Q: A tryptophan sits on a strand of the target site, which also includes several arginines and tyrosine-bearing helices. The target is the transcription regulator PadR N-terminal domain-containing protein from Ferroacidibacillus organovorans, and the design is a 68-residue minibinder.

Target sequence: MQIDFGGLIILEGQMVKGFIDGILLSILSERESYGYDMMKTVQERTDRQLEIKEGTLYPALRRLEAEGFIVGKWATHEQGARRRYYHITQNGKNELQRMKASWSKNYRIINTFLKEDYSL

Starting binder: QSREERRREARHDFGGALYYARVEAEAAGETDPGAILARALRDLIRETAQVPYTAEQQEVFLEVLREQ

This is the structural model for those sequences.
Amino acid sequence: MQIDFGGLIILEGQMVKGFIDGILLSILSERESYGYDMMKTVQERTDRQLEIKEGTLYPALRRLEAEGFIVGKWATHEQGARRRYYHITQNGKNELQRMKASWSKNYRIINTFLKEDYSL
Amino acid sequence: QSREERRREARHDFGGALYYARVEAEAAGETDPGAILARALRDLIRETAQVPYTAEQQEVFLEVLREQ
């Protein structure tokens, strides 16, 4: 199944979900953030090779919040559309570390068969 | 911040607000997709009327509404 991420062709739904969740937790492990800021951060850090649109971003944040990995709070009513600010919980930090370990293992397995000439 | 970036940011913020309005409509018992959207838009418009918006933000909000 393919999901459109602004031009990114994705392998499978579960793998895509894991990538997005880990990316968002990684950003939130560095600082409190909100939806647009996270989308901008992903674009900037990937040289605009990855764009996480609202239709993918907000369901992922809701899932992470429901699982207790992040906590969201509405900004006080000051101006403009309301924003939900998120920060990572200790459970979220633990899960991020588990995801990093799992990714490293999977990357090594995949490289056994998808050999590259030189590592970057 | 450029005008284009301010407008993109505002559009994204309204998109997020609309997403949560749909979630709230679903939590309130709406199951029909059309009814979910209608309630979400009504709630978003009501919320928007209660806070100050720049003229630019208002233009973007109207664009978002028109696309629905």
């Amino acid at each position: 199944m393919q999901i459109d991420f602004g031009g990114l062709i994705i392998l499978e739904g579960q793998m895509v979900k894991g990538f997005i969740d880990g990316i968002l937790l990684s950003i939130l492990s560095e600082r409190e953030s909100y939806g647009y800021d996270m989308m901008k951060t992903v674009q900037e850090r990937t040289d605009r090779q990855l764009e996480i649109k609202e239709g993918t971003l907000y369901p992922a944040l809701r899932r992470l919040e429901a699982e207790g990995f992040i906590v969201g709070k509405w900004a006080t009513h000051e101006q403009g559309a309301r924003r939900r600010y998120y920060h990572i919980t200790q459970n979220g930090k633990n899960e991020l570390q588990r995801m990093k370990a799992s990714w490293s293992k999977n990357y090594r397995i995949i490289n056994t068969f998808l050999k590259e000439d030189y590592s970057l | 911040q450029s005008r284009e970036e301010r407008r993109r940011e505002a559009r994204h913020d309204f998109g997020g607000a609309l997403y949560y309005a749909r979630v709230e409509a679903e939590a309130a018992g709406e199951t029909d997709p059309g009814a979910i959207l209608a309630r979400a838009l009504r709630d978003l418009i009501r919320e928007t009327a209660q806070v100050p918006y720049t003229a630019e933000q208002q233009e973007v909000f109207l664009e978002v509404l028109r696309e629905q």

How should I read the outcomes?

A: Every structure and verdict reflects a computed picture of the interface, with no experiment behind it. Substitutions are always in the binder, and each variant is compared with the template, the best design so far.

Q: Gain, loss or no change from p.Ala17Val with p.Val51Tyr? Ala17, in the first helix, grazes target Arg82, and loop residue Val51 grazes target His77 and Gly80.

A: A predicted loss, with no reliable placement of the binder. One or both larger side chains may lack room.

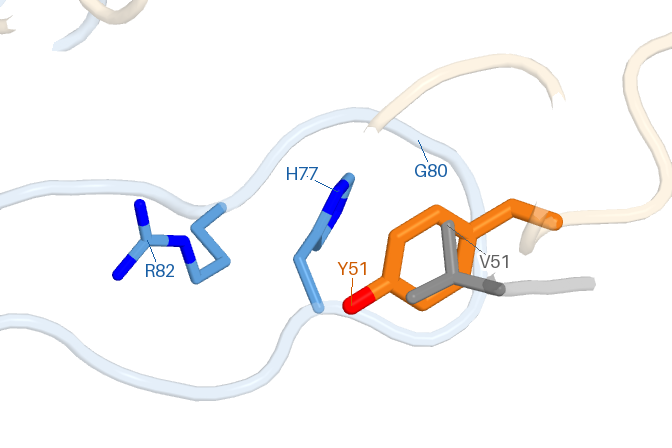
Position 51 in p.Val51Tyr, with the old side chain gray, the new one orange, and target His77, Gly80 and Arg82 blue. The close-ups each come from a single predicted structure, whose polar contacts are dashed; only those that persist from model to model count as bonds in the text.

Q: In the first helix, Tyr20 rests on target Trp74 and Arg84 and hydrogen-bonds to target Tyr86, while Glu24 pairs with target Arg82. Would p.Tyr20Glu with p.Glu24Gln likely compromise the binder's hold?

A: Yes, severely, the prediction says. No dependable pose emerges, perhaps because an aromatic ring and a salt bridge go together.

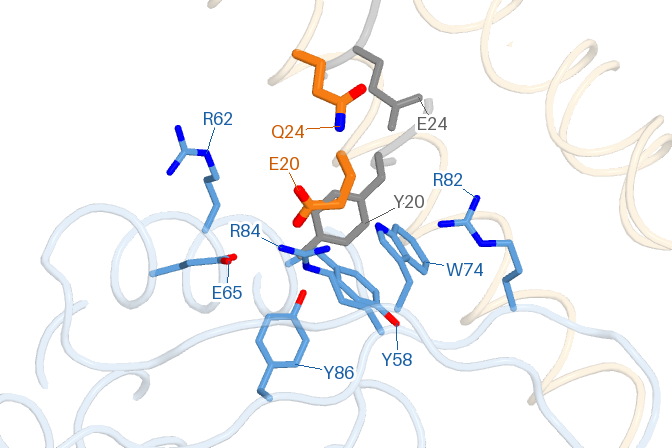
Substitutions p.Tyr20Glu and p.Glu24Gln near target Trp74, Arg82, Arg84 and Tyr86.

Q: Binder Asp13 forms a salt bridge with target Arg83, as does Glu47, in the second helix, with target Arg82. Rate p.Asp13Thr with p.Glu47Lys for affinity.

A: Strongly negative, as modelled, and the docking is uncertain. Removing one acid and reversing the other's charge probably suits this arginine-rich strand poorly.

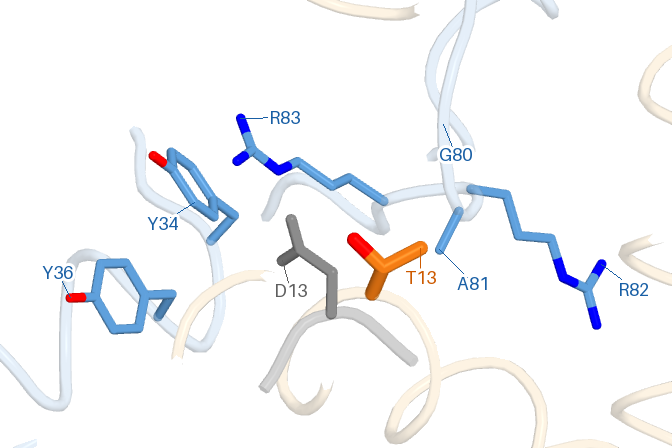
Substitution p.Asp13Thr, overlaid on the earlier pose, near target Arg82 and Arg83.

Q: Binder Ala21 only brushes target Arg82, the partner of binder Glu47. So if I introduce p.Ala21Phe with p.Glu47Asp, does binding go down?

A: Yes, it is predicted to drop. Without a trustworthy pose, the cause could be aspartate's shorter reach, phenylalanine's bulk or both.

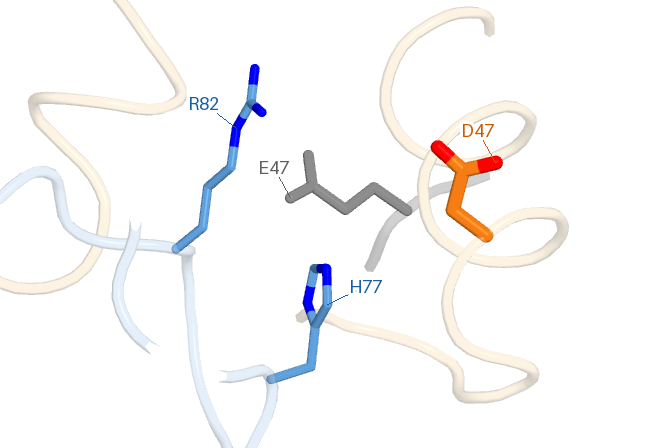
Substitution p.Glu47Asp, overlaid on the earlier pose, beside target His77 and Arg82.

Q: Binder Tyr19 lies against target Tyr58, Pro59 and Arg62, and loop residue Pro52 shares a backbone hydrogen bond with target Gly80. Is p.Tyr19Ser with p.Pro52His expected to enhance or reduce affinity?

A: Expected to reduce it sharply, leaving no clear binding mode. Serine probably cannot cover that target helix, and losing proline may loosen the loop.

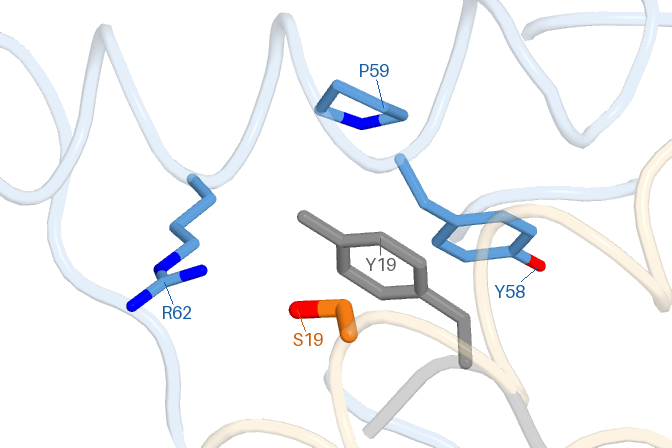
Substitution p.Tyr19Ser, overlaid on the earlier pose, with target Tyr58, Pro59 and Arg62.

Q: Binder Glu9 touches target Tyr34 and Tyr36 and pairs with target Arg83, while binder Glu24 pairs with target Arg82. Would p.Glu9Gln with p.Glu24Tyr be worth keeping?

A: No, predicted binding declines steeply. The complex is poorly defined, plausibly because two arginines each lose an acidic partner.

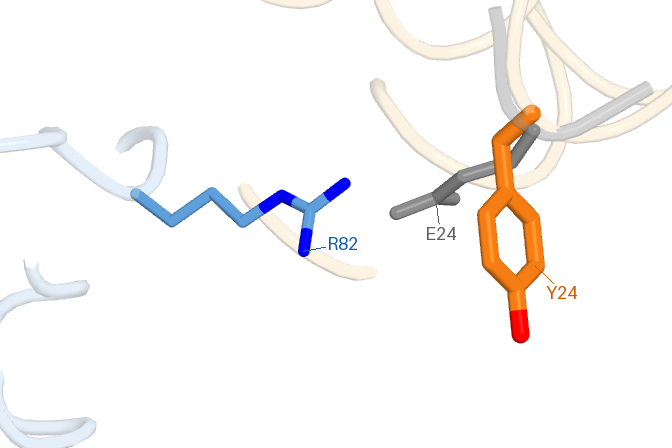
Substitution p.Glu24Tyr, overlaid on the earlier pose, beside target Arg82.

Q: Gly15, in the binder's first helix, has no lasting target contact. Gain, loss or no change from p.Gly15Arg?

A: A predicted gain. Arg15 lies against target Glu54 and forms a salt bridge with it. That pairing likely helps, and replacing flexible glycine may also steady the helix. This becomes the template.

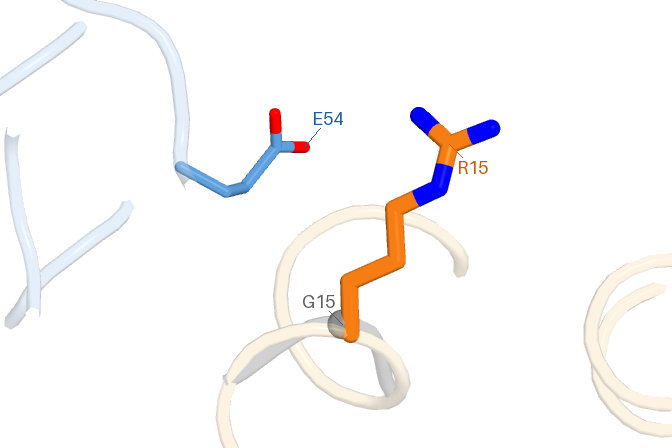
Substitution p.Gly15Arg beside target Glu54.

Q: Would p.Glu9Gln with p.Arg15Met compromise the hold? The old residues pair with target Arg83 and Glu54, respectively.

A: Yes, the modelled hold weakens greatly, and the binder's position is unresolved. Both replacements keep much of their length but no charge, suggesting that at least one charge matters.

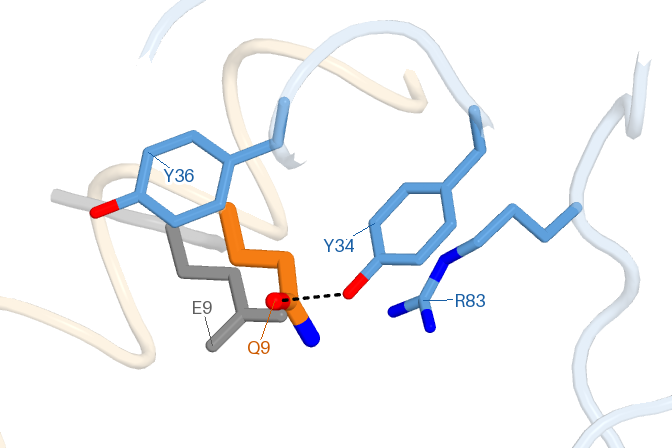
Substitution p.Glu9Gln among target Tyr34, Tyr36 and Arg83.

Q: Rate p.Ala21Phe with p.Val23Ala for affinity. Ala21 now makes no steady contact, and Val23 leans on target Arg62.

A: Positive, by prediction, and both enter the template. Phe21 settles against target Trp74, as does binder Ala17, while Ala23 keeps touching target Arg62 and adds a backbone hydrogen bond. Aromatic packing is a plausible reason, though neither substitution is isolated, and Phe21 fares worse in its earlier pairing with p.Glu47Asp.

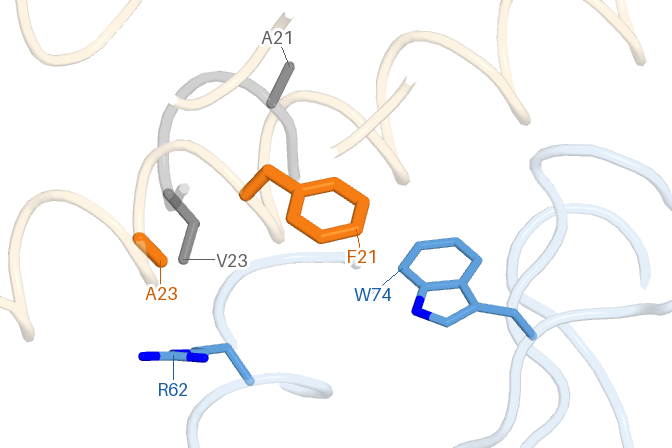
Substitutions p.Val23Ala and p.Ala21Phe with target Arg62 and Trp74.

Q: Is p.Glu9Asp with p.Tyr19Gln expected to be enhancing or reducing? Glu9 still reaches target Tyr34, Tyr36 and Arg83, and Tyr19 covers target Tyr58, Pro59 and Arg62.

A: Expected to be strongly reducing. The binder shifts, Asp9 scarcely reaches target Arg83, and Gln19 meets target Glu54 and Tyr58. A shorter acid, a missing ring or both may be responsible.

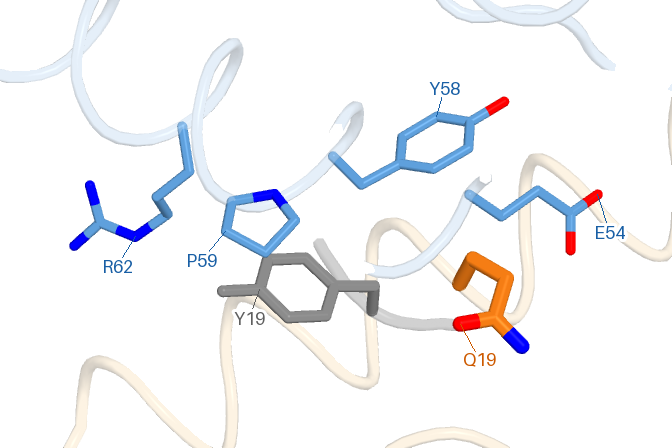
Substitution p.Tyr19Gln near target Glu54, Tyr58, Pro59 and Arg62.

Q: Binder Tyr20 sits against target Trp74 and Arg84. If p.Tyr20Ala were adopted alone, would it be worth keeping?

A: No, computed binding declines. The pose moves, bringing Ala20 against target Tyr58, Pro59 and Arg62. The large ring apparently helps set how the helix sits.

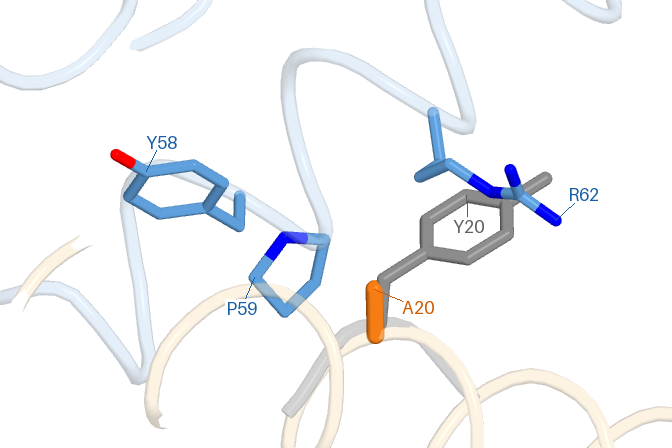
Substitution p.Tyr20Ala, with the old binder overlaid on the new pose, near target Tyr58, Pro59 and Arg62.

Q: Gain, loss or no change from p.Asp13Met with p.Val51Gly? Asp13 pairs with target Arg83, and Val51 now lies along target Thr76, His77 and Glu78.

A: A large predicted loss. Met13 touches target Ala81 instead, and Gly51 only skims target Gly80 and Arg82. The missing salt bridge and reduced loop packing could both contribute.

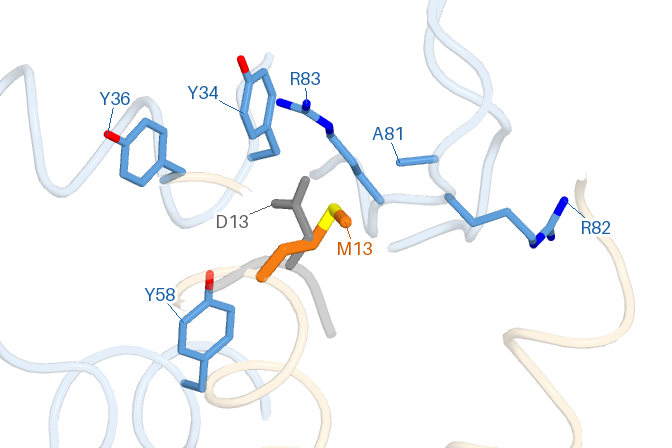
Substitution p.Asp13Met near target Ala81, Arg82 and Arg83.

Q: In this template, binder Glu24 forms its salt bridge with target Arg62. So if I introduce p.Glu24Lys, does binding go down?

A: Yes, predicted binding drops sharply. Lys24 finds no stable partner, and binder Tyr19 leaves target Pro59 and Arg62. Repulsion between lysine and arginine is the likely cause.

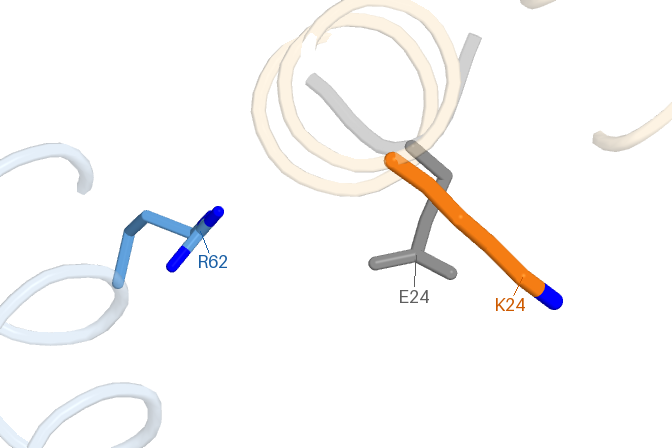
Substitution p.Glu24Lys beside target Arg62.

Q: Binder Ala10 has no regular contact, and Gln57, in the third helix, hydrogen-bonds to target Arg82. Should p.Ala10Leu with p.Gln57Glu enhance or reduce affinity?

A: Expected to enhance it, so both join the template. Leu10 reaches target Ala81. Glu57 touches target Gly80, hydrogen-bonds to the backbone of target Ala81 and forms a salt bridge with target Arg82. The added charge, the nonpolar contact or both may explain the gain.

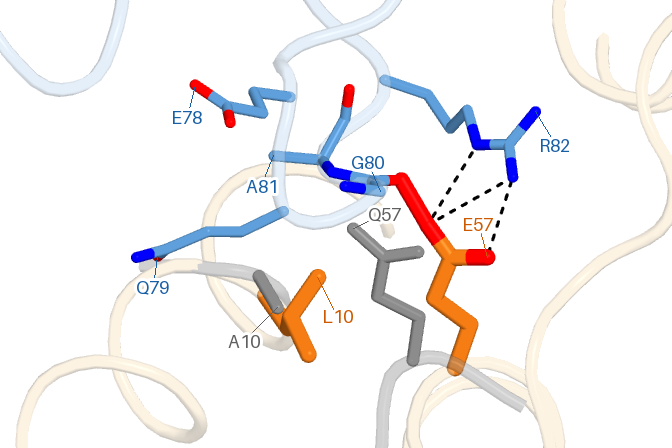
Substitutions p.Gln57Glu and p.Ala10Leu near target Gly80, Ala81 and Arg82.

Q: Binder Arg6 just brushes target Gln79, and binder Glu47 now rests on target Trp74. Would p.Arg6Lys with p.Glu47Asp be worth adopting?

A: No, modelled binding falls a long way. Neither new residue keeps a steady contact. Both charges are preserved, so side-chain reach or shape is probably at issue.

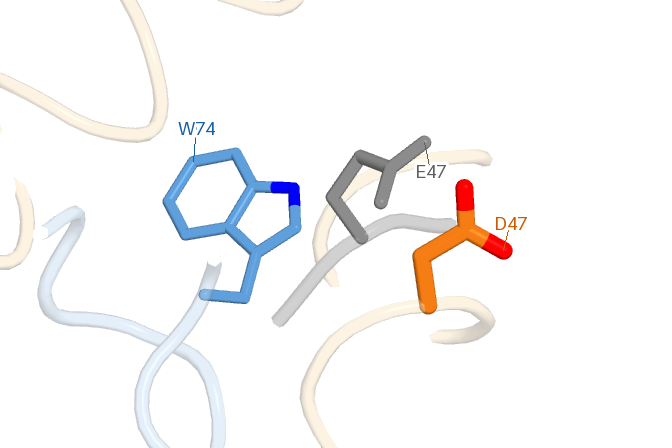
Substitution p.Glu47Asp beside target Trp74.

Q: Gain, loss or no change from p.Phe21Tyr with p.Val51Ile? Phe21 contacts target Trp74, and Val51 makes a backbone hydrogen bond to target Arg82.

A: A large computed loss. Both contacts survive, and Tyr21 even adds a hydrogen bond to the tryptophan, so the local contacts do not explain it. Elsewhere, binder Leu10, Ala17 and Tyr20 lose some packing.

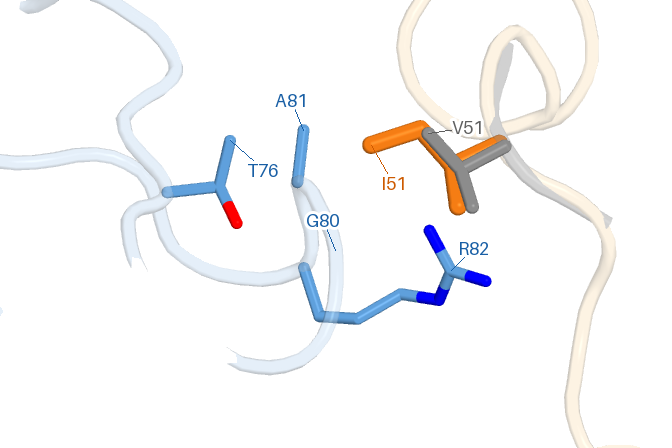
Substitution p.Val51Ile near target Thr76, Gly80, Ala81 and Arg82.

Q: Binder Ala17 and Glu47 both touch target Trp74. Would p.Ala17Val with p.Glu47Tyr compromise the hold?

A: Yes, it is expected to suffer badly. Both still touch the tryptophan, and Val17 adds target Arg82, but the binder shifts and its Leu10 and His12 lose contacts. Extra bulk may push the first helix out of place.

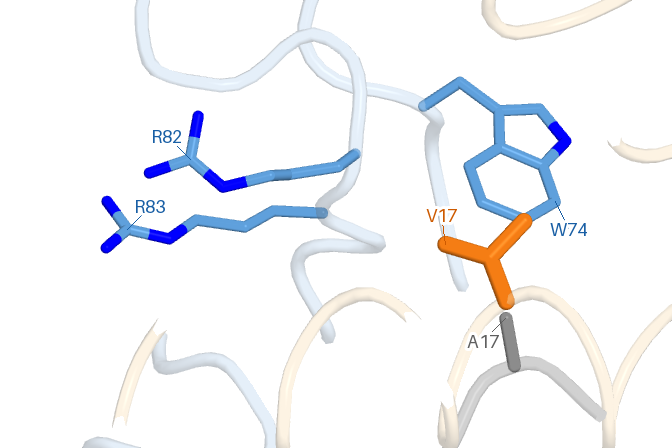
Substitution p.Ala17Val near target Trp74, Arg82 and Arg83.

Q: Binder Gly16 grazes target Glu54 and Tyr58. Binder Tyr20 now nestles among target Tyr58, Arg62, Trp74 and Arg84, hydrogen-bonding to target Glu65 and Arg84. Rate p.Gly16Asp with p.Tyr20Gln.

A: Strongly negative for predicted affinity, with no credible pose. Aspartate may crowd or repel target Glu54, and glutamine probably cannot fill the ring's space.

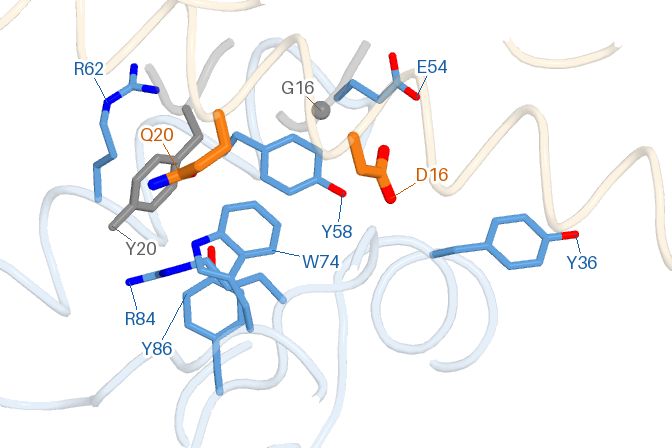
Substitutions p.Tyr20Gln and p.Gly16Asp among target Glu54, Tyr58, Arg62, Trp74 and Arg84.

Q: Which design comes out best overall?

A: The one carrying p.Ala10Leu, p.Gly15Arg, p.Ala21Phe, p.Val23Ala and p.Gln57Glu. It is predicted to bind far better than the starting design, with a confidently modelled interface.

Final binder: QSREERRRELRHDFRGALYYFRAEAEAAGETDPGAILARALRDLIRETAQVPYTAEEQEVFLEVLREQ

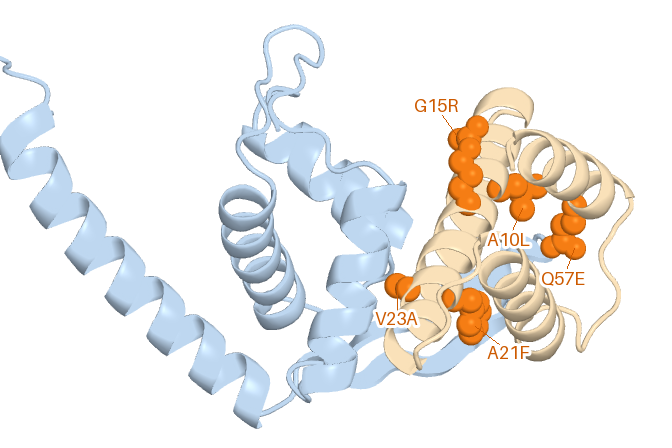
The whole final complex, with the target pale blue, the binder pale orange and side chains that differ from the start as orange spheres.

Q: What does this target want from a binder?

A: The predictions favor a first helix that matches the target's charges: acids at binder positions 9 and 13 for target Arg83, arginine at 15 for target Glu54, and glutamate at 24 near target Arg62. Binder His12, never varied, contacts both target helices, while binder Glu57 and the loop backbone at 51 and 52 engage target Arg82.

Around target Trp74, they favor the binder's aromatic Tyr20 and Phe21, with small Ala17 and full-length Glu47. Binder Leu10, Tyr19 and Ala23 supply further packing. Only positions 15, 20 and 24 are changed alone, so the other preferences are less certain.

The predictions argue against removing, shortening or reversing the interface acids, stripping the rings from binder positions 19 and 20, and adding further bulk around the target's tryptophan.